The design begins as a nanobody set against a PadR family transcriptional regulator from Actinomycetes.

Target: MRERTFLILLALTPQARDGSGITRAVRELSGGAVSLRAATLYGELDRLTGCELIEVDREEAWRGRMRRYYRLDYHGAIELDRQSALRRRAAAMGGGAGAAMGGGLGAGGGSLWRILLRGLSH

Starting nanobody: QVQLQESGGGLVQTGGSLRLSCKASGRTSDIGNIAWSRQAPGKQREFVASITILVGFTYYSGSVKGRFTVSRDNAKETVYLQMNDLKPEDSAVYYCAAFPHGADVLRPDAAAYWGRGTQVTVSS

In silico complex, binder last:
């Protein structure tokens, strides 16, 4: 799974979002490193909808336009969990780079439950 | 090895509330999801609710949605099931189960560990 795809799923964990909301959340989650252009974003949203990892939550009229909101699907949440675990394991094996999620906190221990992975997006 | 211990069951009147706890101990790093299931006498075990540990995504059966809330406290390694507006048909032994990362919680055979259960009885 590509980093941008992982971040899109993560952005939808706390709430449904429209396209601009997803773009802002992905930028925040990545510390500014990932900025999605509209064509890339909507191509991914269409693909993820077709794979049943996300679904359309609702559509609203907004300033004379139709806004589409997406939410994480159950299967998307399961895949997001798989991918989160893989990334943590890879970061732990990467040596001195440290796990970004557990940097400085001794993320080793036998418990992932002590690692704070926050859905910080809005 | 992971051990799961349910608590918080008991007797309550229709319309009442209970909060169940599922405490995980041992090597919990491989747990991706905790699910609550229940089994009434003479019936098959049924899925109630689940939560992903890393991101906190919740999922509910149709019969409990809107009345039950699952949550987690990762520092305490505990998952909770808040049960509101309880009905006699909610009477059952409630089990928590731990699932590996990426496992489908709607398939009971995908669970790696089960708790011993806690009895919930709702009187009319």
């Amino acid at each position: 799974m590509r980093e941008r795809t992982f971040l899109i799923l993560l952005a939808l964990t706390p709430q449904a979002r429209d396209g601009s909301g997803i773009t802002r959340a992905v930028r925040e989650l990545s510390g500014g490193a990932v900025s999605l252009r509209a064509a890339t974003l909507y191509g991914e949203l269409d693909r993820l909808t077709g794979c049943e990892l996300i679904e359309v939550d609702r559509e609203e009229a907004w300033r004379g336009r139709m806004r589409r909101y997406y939410r994480l699907d159950y299967h998307g949440a399961i895949e997001l969990d798989r991918q989160s675990a893989l990334r943590r394991r890879a970061a732990a094996m990467g040596g001195g780079a440290g796990a970004a999620m557990g940097g400085g906190l001794g993320a080793g221990g036998g418990s992932l439950w002590r690692i704070l992975l926050r859905g910080l997006s809005h | 090895q992971v051990q799961l211990q349910e608590s918080g069951g008991g007797l309550v009147q229709t319309g009442g509330s209970l909060r169940l706890s599922c405490k995980a101990s041992g090597r919990t790093s491989d747990i991706g999801n905790i699910a609550w299931s229940r089994q009434a006498p003479g019936k098959q075990r049924e899925f109630v609710a689940s939560i992903t540990i890393l991101v906190g995504f919740t999922y509910y059966s149709g019969s409990v949605k809107g009345r039950f809330t699952v949550s987690r406290d990762n520092a305490k390694e505990t998952v909770y099931l808040q049960m509101n507006d309880l009905k006699p048909e909610d009477s059952a032994v409630y089990y928590c189960a731990a699932f590996p990362h990426g496992a489908d919680v709607l398939r009971p055979d995908a669970a790696a560990y089960w708790g011993r259960g806690t009895q919930v009885t709702v009187s009319s």

Numbering runs sequentially along each chain, not by an antibody scheme. All structures and binding outcomes here are computed estimates, with no measurement behind them.

In CDR2, the binder's Leu54, Val55, Phe57 and Tyr59 lie along the target from Leu72 to Arg88, with Val55 also reaching target Thr13. CDR3 hydrogen-bonds to target Tyr74, Asp81 and Arg82, while CDR1, Ile53 and nearby framework residues gather around target Trp113. Every replacement is in the nanobody, and each design is compared with its parent, the best so far.

Would the nanobody bind better or worse after Ile53→Leu + Phe57→Gly in CDR2?

Prediction: Far worse, and no reliable pose emerges. Ile53 rests on target Trp113, and Phe57 covers target Leu72, Tyr74 and Ala77. Stripping away that ring is the likelier cause, though the replacements are not separated.

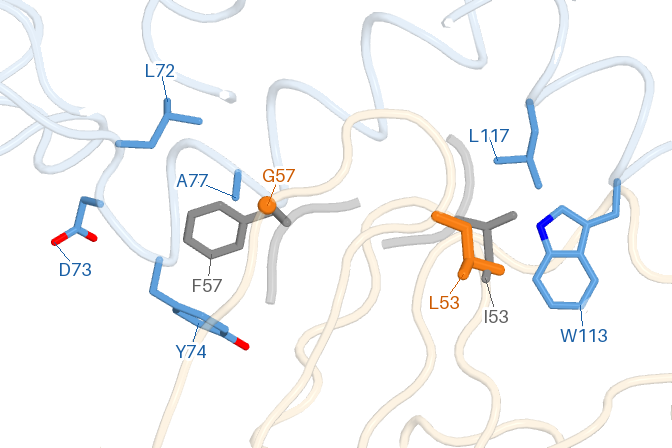
Phe57→Gly and Ile53→Leu near target Leu72, Tyr74, Ala77 and Trp113, with old side chains gray, new ones orange and target residues blue. In every panel, a dashed line is a polar contact in that particular model; some don't hold up in repeat predictions, and the text doesn't count them.

Is binding impaired by Gly32→Lys in CDR1?

Prediction: Yes, severely, with no dependable pose. Gly32 only grazes target Asp81. Lysine might complement that charge, but there may be no room for it, or the loop may need glycine's flexibility.

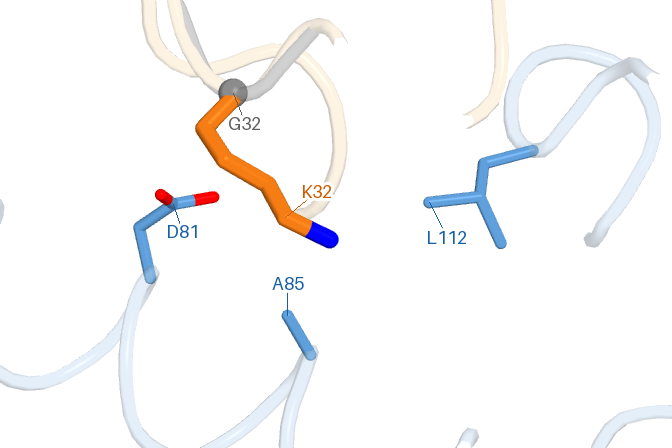
Gly32→Lys laid onto the parent's pose, near target Asp81, Ala85 and Leu112.

Does the design with Ser29→Arg (CDR1) + Tyr59→Ile (CDR2) bind more tightly than its parent?

Prediction: No, about as tightly, so the parent stays. Position 29 gives up target Leu112 and merely brushes target Arg88. Ile59 packs against target Tyr74 as tyrosine does, suggesting that this contact needs no ring.

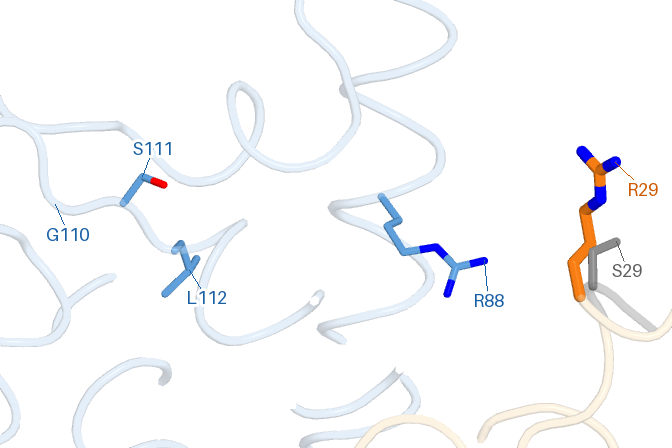
Ser29→Arg near target Arg88, Ser111 and Leu112.

How is binding affected by Ile34→Trp (CDR1) + Leu106→Val (CDR3)?

Prediction: Negatively. Val106 still meets target Tyr74, but Trp34 loses isoleucine's contact with target Trp113. The pose shifts, and binder Ile53 and Asn74 also leave Trp113, perhaps because the bulky new ring disturbs CDR1.

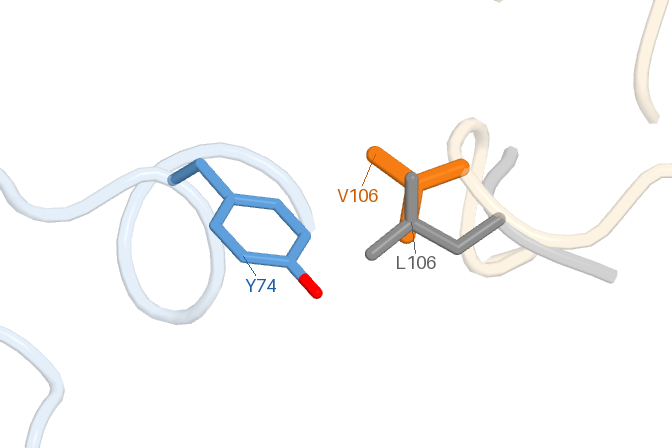
Leu106→Val beside target Tyr74.

Would binding be better or worse after Val105→Ala in CDR3?

Prediction: Better, and this design becomes the parent. Alanine gives up valine's packing on target Tyr74 but keeps the backbone hydrogen bond to it, while binder Phe57 gains target Asp73. A smaller side chain may let the loops settle more comfortably.

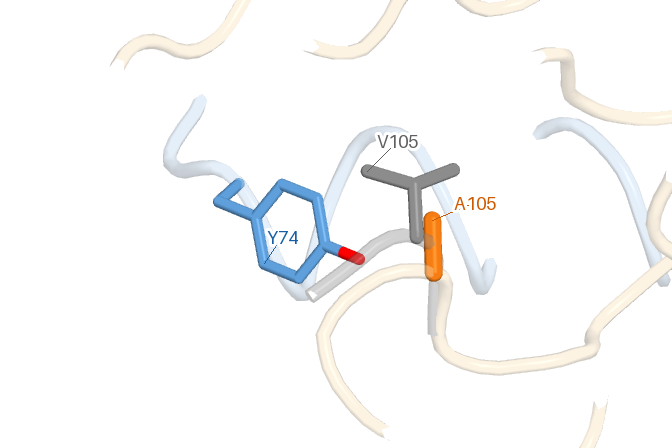
Val105→Ala beside target Tyr74.

Do Tyr59→Phe (CDR2) + Ala105→Ile (CDR3) impair binding?

Prediction: Yes, greatly. Phe59 adds target Ala77 to its Tyr74 contact, and Ile105 restores packing on Tyr74. Yet the pose moves, and binder Phe57 loses target Asp73 and Tyr74. Crowding at 105 would fit alanine's advantage over valine, although the missing hydroxyl at 59 may contribute.

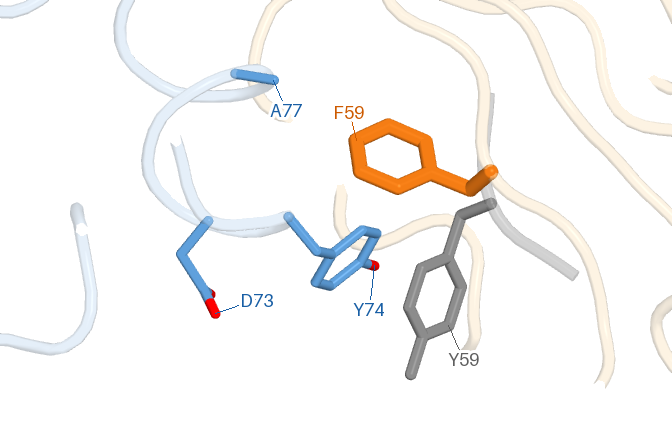
Tyr59→Phe near target Asp73, Tyr74 and Ala77.

Do Ser29→Asp (CDR1) + Ile53→Thr (CDR2) give tighter binding than the parent's?

Prediction: No, much the same, and neither is kept. The two positions release target Leu112 and Trp113 respectively, leaving Thr53 skimming target Asp81. In the shifted pose, binder Leu54 gains target Ser84 and Ala85, which may compensate.

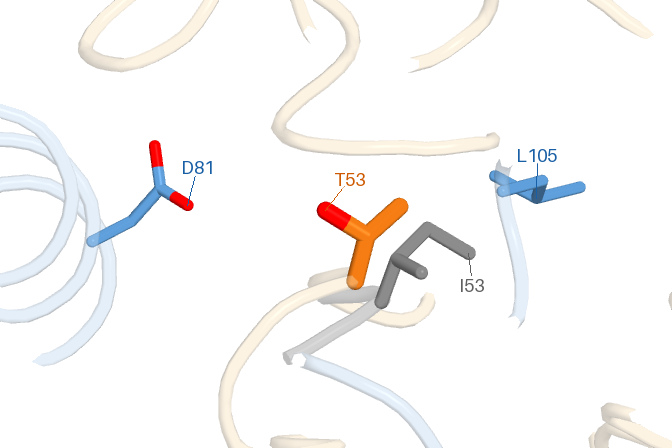
Ile53→Thr near target Asp81 and Leu105, with the old binder laid onto the new pose.

What do Phe57→Arg + Tyr59→Phe in CDR2 do to binding?

Prediction: They weaken it. Arg57 hydrogen-bonds to the backbone of target Leu12, Thr13 and Leu72, but keeps only Ala77 from the ring's packing. Phe59 stays on target Tyr74, while binder Asp104 and Ala105 lose their hydrogen bonds to it. The new polar contacts apparently cannot repay these losses.

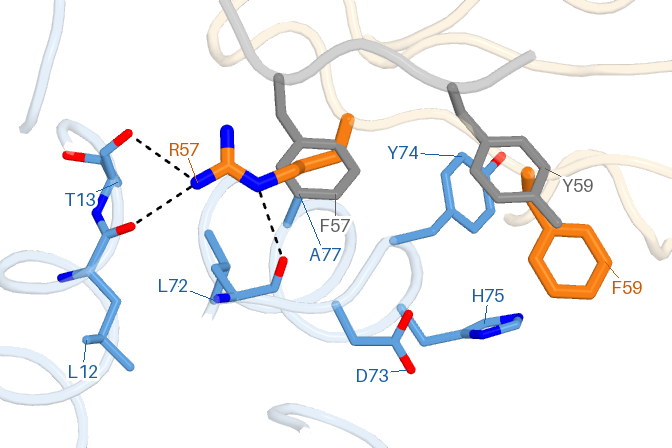
Phe57→Arg and Tyr59→Phe near target Leu12, Thr13, Leu72, Tyr74 and Ala77.

Would the nanobody fare better or worse with Val55→Pro (CDR2) + Gly102→Tyr (CDR3)?

Prediction: Much worse, without a credible pose. In the parent, Val55 touches target Thr13 and Leu117, and the Gly102 backbone bonds to target Asp81. Proline could distort CDR2, or tyrosine could obstruct CDR3's close approach.

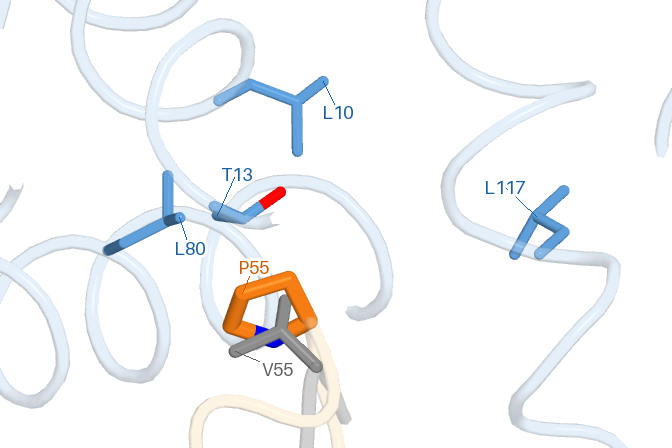
Val55→Pro near target Thr13, Leu80 and Leu117.

Is binding harmed by Asn33→Ser (CDR1) + Val55→Ile (CDR2)?

Prediction: Not at all; it is enhanced, and both pass into the new parent. Position 33 stays at the fringe of target Ile78. Ile55 keeps target Thr13 and trades Leu117 for Leu80 and Asp81. Its extra carbon plausibly fills space against the helix, though serine may share the credit.

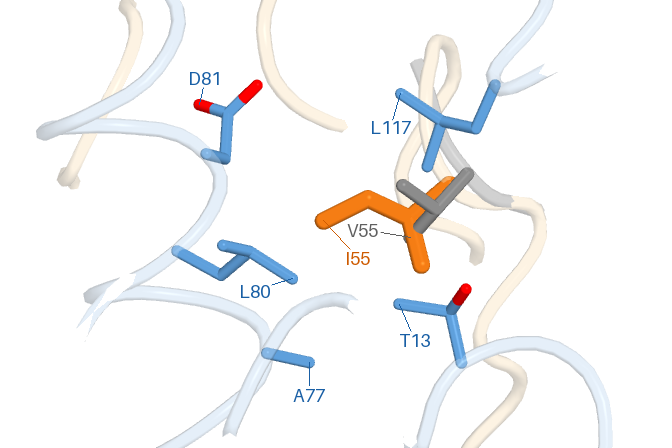
Val55→Ile near target Thr13, Leu80, Asp81 and Leu117.

Does the design with Ile53→Val (CDR2) + His101→Tyr (CDR3) outbind its parent?

Prediction: No, it binds far less tightly. Val53 leaves target Trp113. Tyr101 adds target Arg82 to the packing on Asp81 and Ala85, but loses histidine's hydrogen bond to Asp81. That loss may matter, and a salt bridge from binder Asp30 to target Arg89 does not rescue the shifted pose.

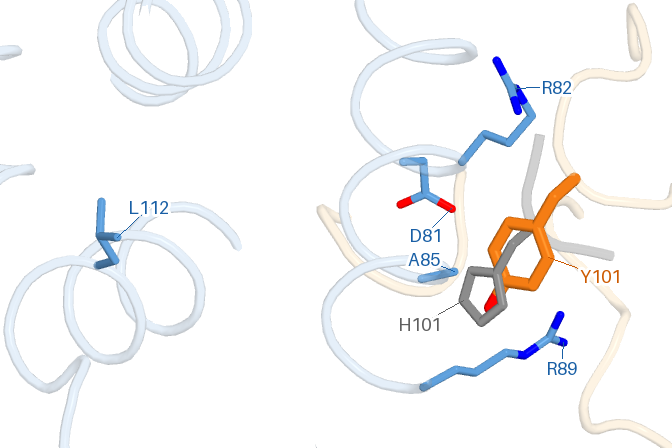
His101→Tyr near target Asp81, Arg82 and Ala85.

How does binding respond to Ile31→Leu (CDR1) + Ile55→Glu (CDR2)?

Prediction: It declines. Leu31 loses isoleucine's hold on target Trp113. Glu55 gains a hydrogen bond to target Ser84, but abandons Thr13 and brings its negative charge close to Asp81. Repulsion is a likely contributor.

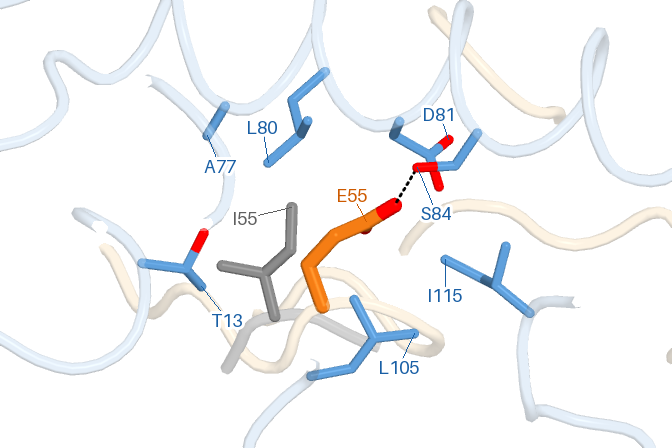
Ile55→Glu near target Thr13, Leu80, Asp81 and Ser84.

Would binding be better or worse after Ile53→Val alone in CDR2?

Prediction: Neither, it should be similar, and the parent stands. The pose shifts, and position 53 exchanges target Trp113 for a glancing touch on Leu120. Binder Ala24, Thr28 and Asn74 also release Trp113, so that patch looks dispensable. This also points to His101→Tyr as the costly half of the earlier pair.

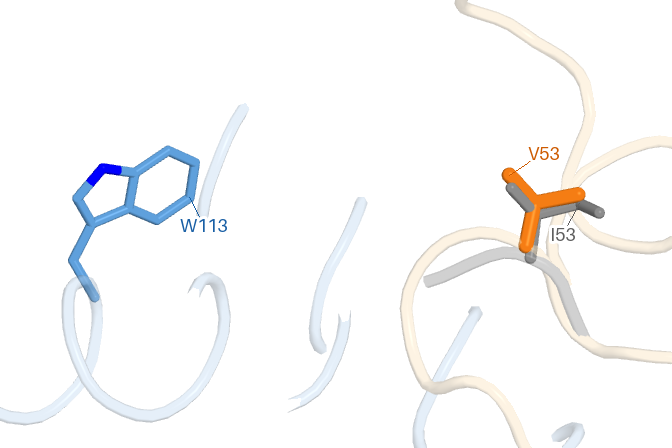
Ile53→Val near target Trp113.

Is binding impaired by Ser50→Gly + Thr52→Val in CDR2?

Prediction: No, it improves, making this the parent. Gly50 drops serine's faint contact with target Tyr74. Where threonine only grazes target Ala77 and Ile78, Val52 packs against Ala77 and Asp81, and binder Ile55 moves from Asp81 to Ala77. Exchanging a hydroxyl for a methyl probably suits this nonpolar spot, although glycine's share is unknown.

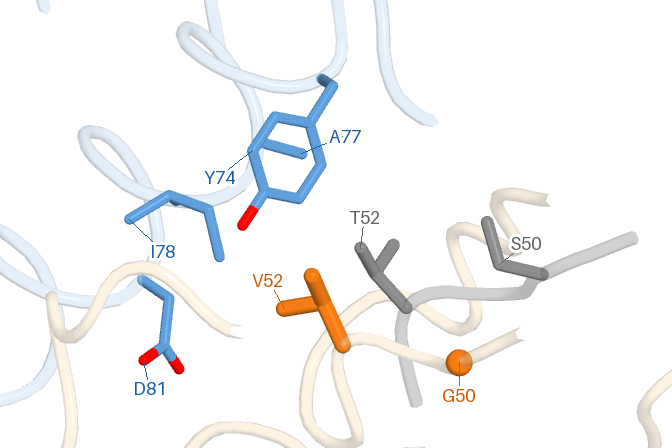
Thr52→Val and Ser50→Gly near target Tyr74, Ala77, Ile78 and Asp81.

Do Asp30→Ala (CDR1) + Gly102→Phe (CDR3) tighten binding?

Prediction: No, they weaken it drastically and leave the pose uncertain. Asp30 lies at the edge of target Arg89, and Gly102 just reaches target Ile78, Asp81 and Arg82. Both designs with a ring at 102 lose their pose, suggesting little room there, though each carries another replacement.

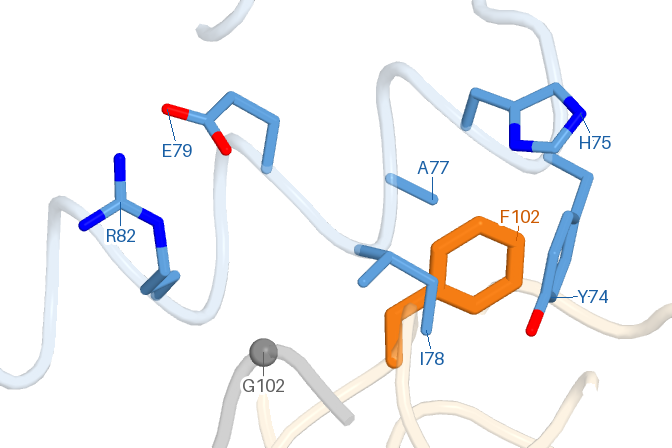
Gly102→Phe laid onto the parent's pose, near target Ile78 and Arg82.

How is binding affected by Ile53→Val in this parent's CDR2?

Prediction: It isn't, really, and isoleucine stays. Ile53 now has no lasting target contact, and valine scarcely reaches target Leu120. The pose shifts and the binder's Gly102 backbone bonds to target Asp81, with no evident benefit.

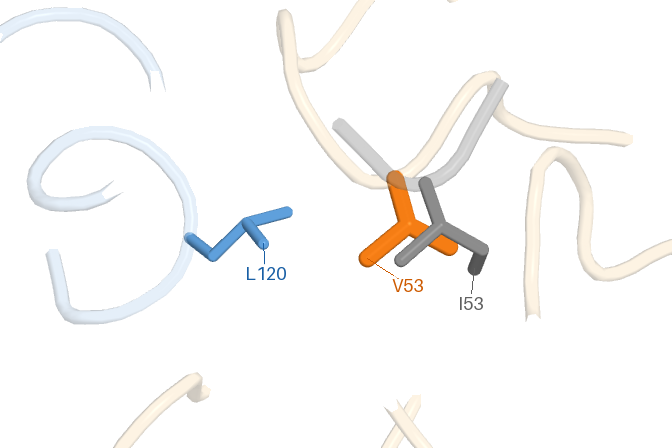
Ile53→Val near target Leu120.

Would binding be better or worse after Ile53→Val (CDR2) + Ala112→Ser (CDR3)?

Prediction: Neither, so the parent is retained. Both positions lack steady target contact before and after, which probably explains the indifference. Binder Gly102 again gains its backbone bond to target Asp81.

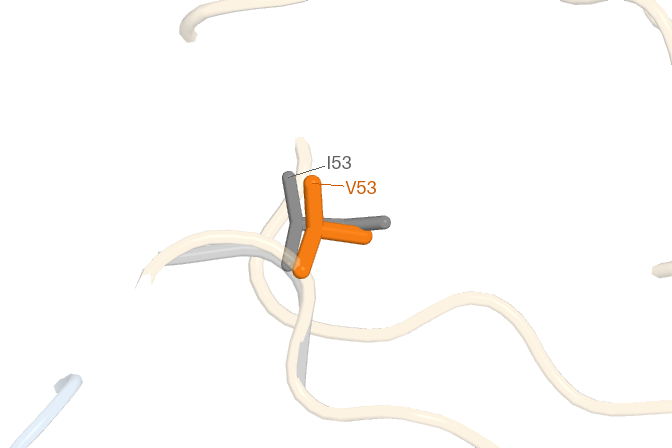
Ile53→Val, with no target residue close enough to draw.

The best design carries Asn33→Ser + Ser50→Gly + Thr52→Val + Val55→Ile + Val105→Ala. It has a confidently modelled interface and is predicted to bind far better than the starting nanobody.

Final nanobody: QVQLQESGGGLVQTGGSLRLSCKASGRTSDIGSIAWSRQAPGKQREFVAGIVILIGFTYYSGSVKGRFTVSRDNAKETVYLQMNDLKPEDSAVYYCAAFPHGADALRPDAAAYWGRGTQVTVSS

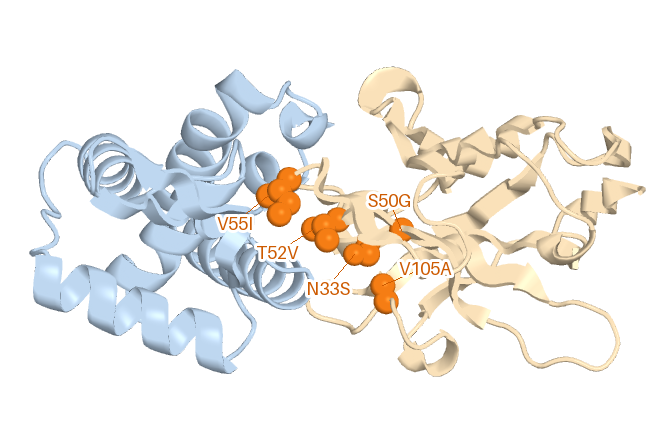
The final complex, with the target pale blue, the binder pale orange and side chains that differ from the start as orange spheres.

The predictions favor a binder that grips the target helix running through Tyr74, Ala77, Leu80, Asp81 and Ala85, while the starting contacts with target Trp113 appear optional. In CDR2, they favor nonpolar side chains: Val52 against target Ala77 and Asp81, Ile55 against target Thr13, Ala77 and Leu80, and the Phe57 ring across target Leu72, Asp73, Tyr74 and Ala77. Binder Leu54 adds target Leu116, and Tyr59 packs against target Tyr74.

In CDR3, they favor His101 hydrogen-bonding to target Asp81, and small residues at 102 and 105. Target Tyr74 takes hydrogen bonds from binder Asp104 and the backbone of Ala105 and Leu106. Binder positions 29 and 53 look tolerant.

The clearest things to avoid are lysine at binder position 32 and tyrosine at 101. On the less certain evidence of paired replacements, the predictions also disfavor tryptophan at 34, an acid or proline at 55, loss of the ring at 57, phenylalanine at 59, and bulk at 102 or 105.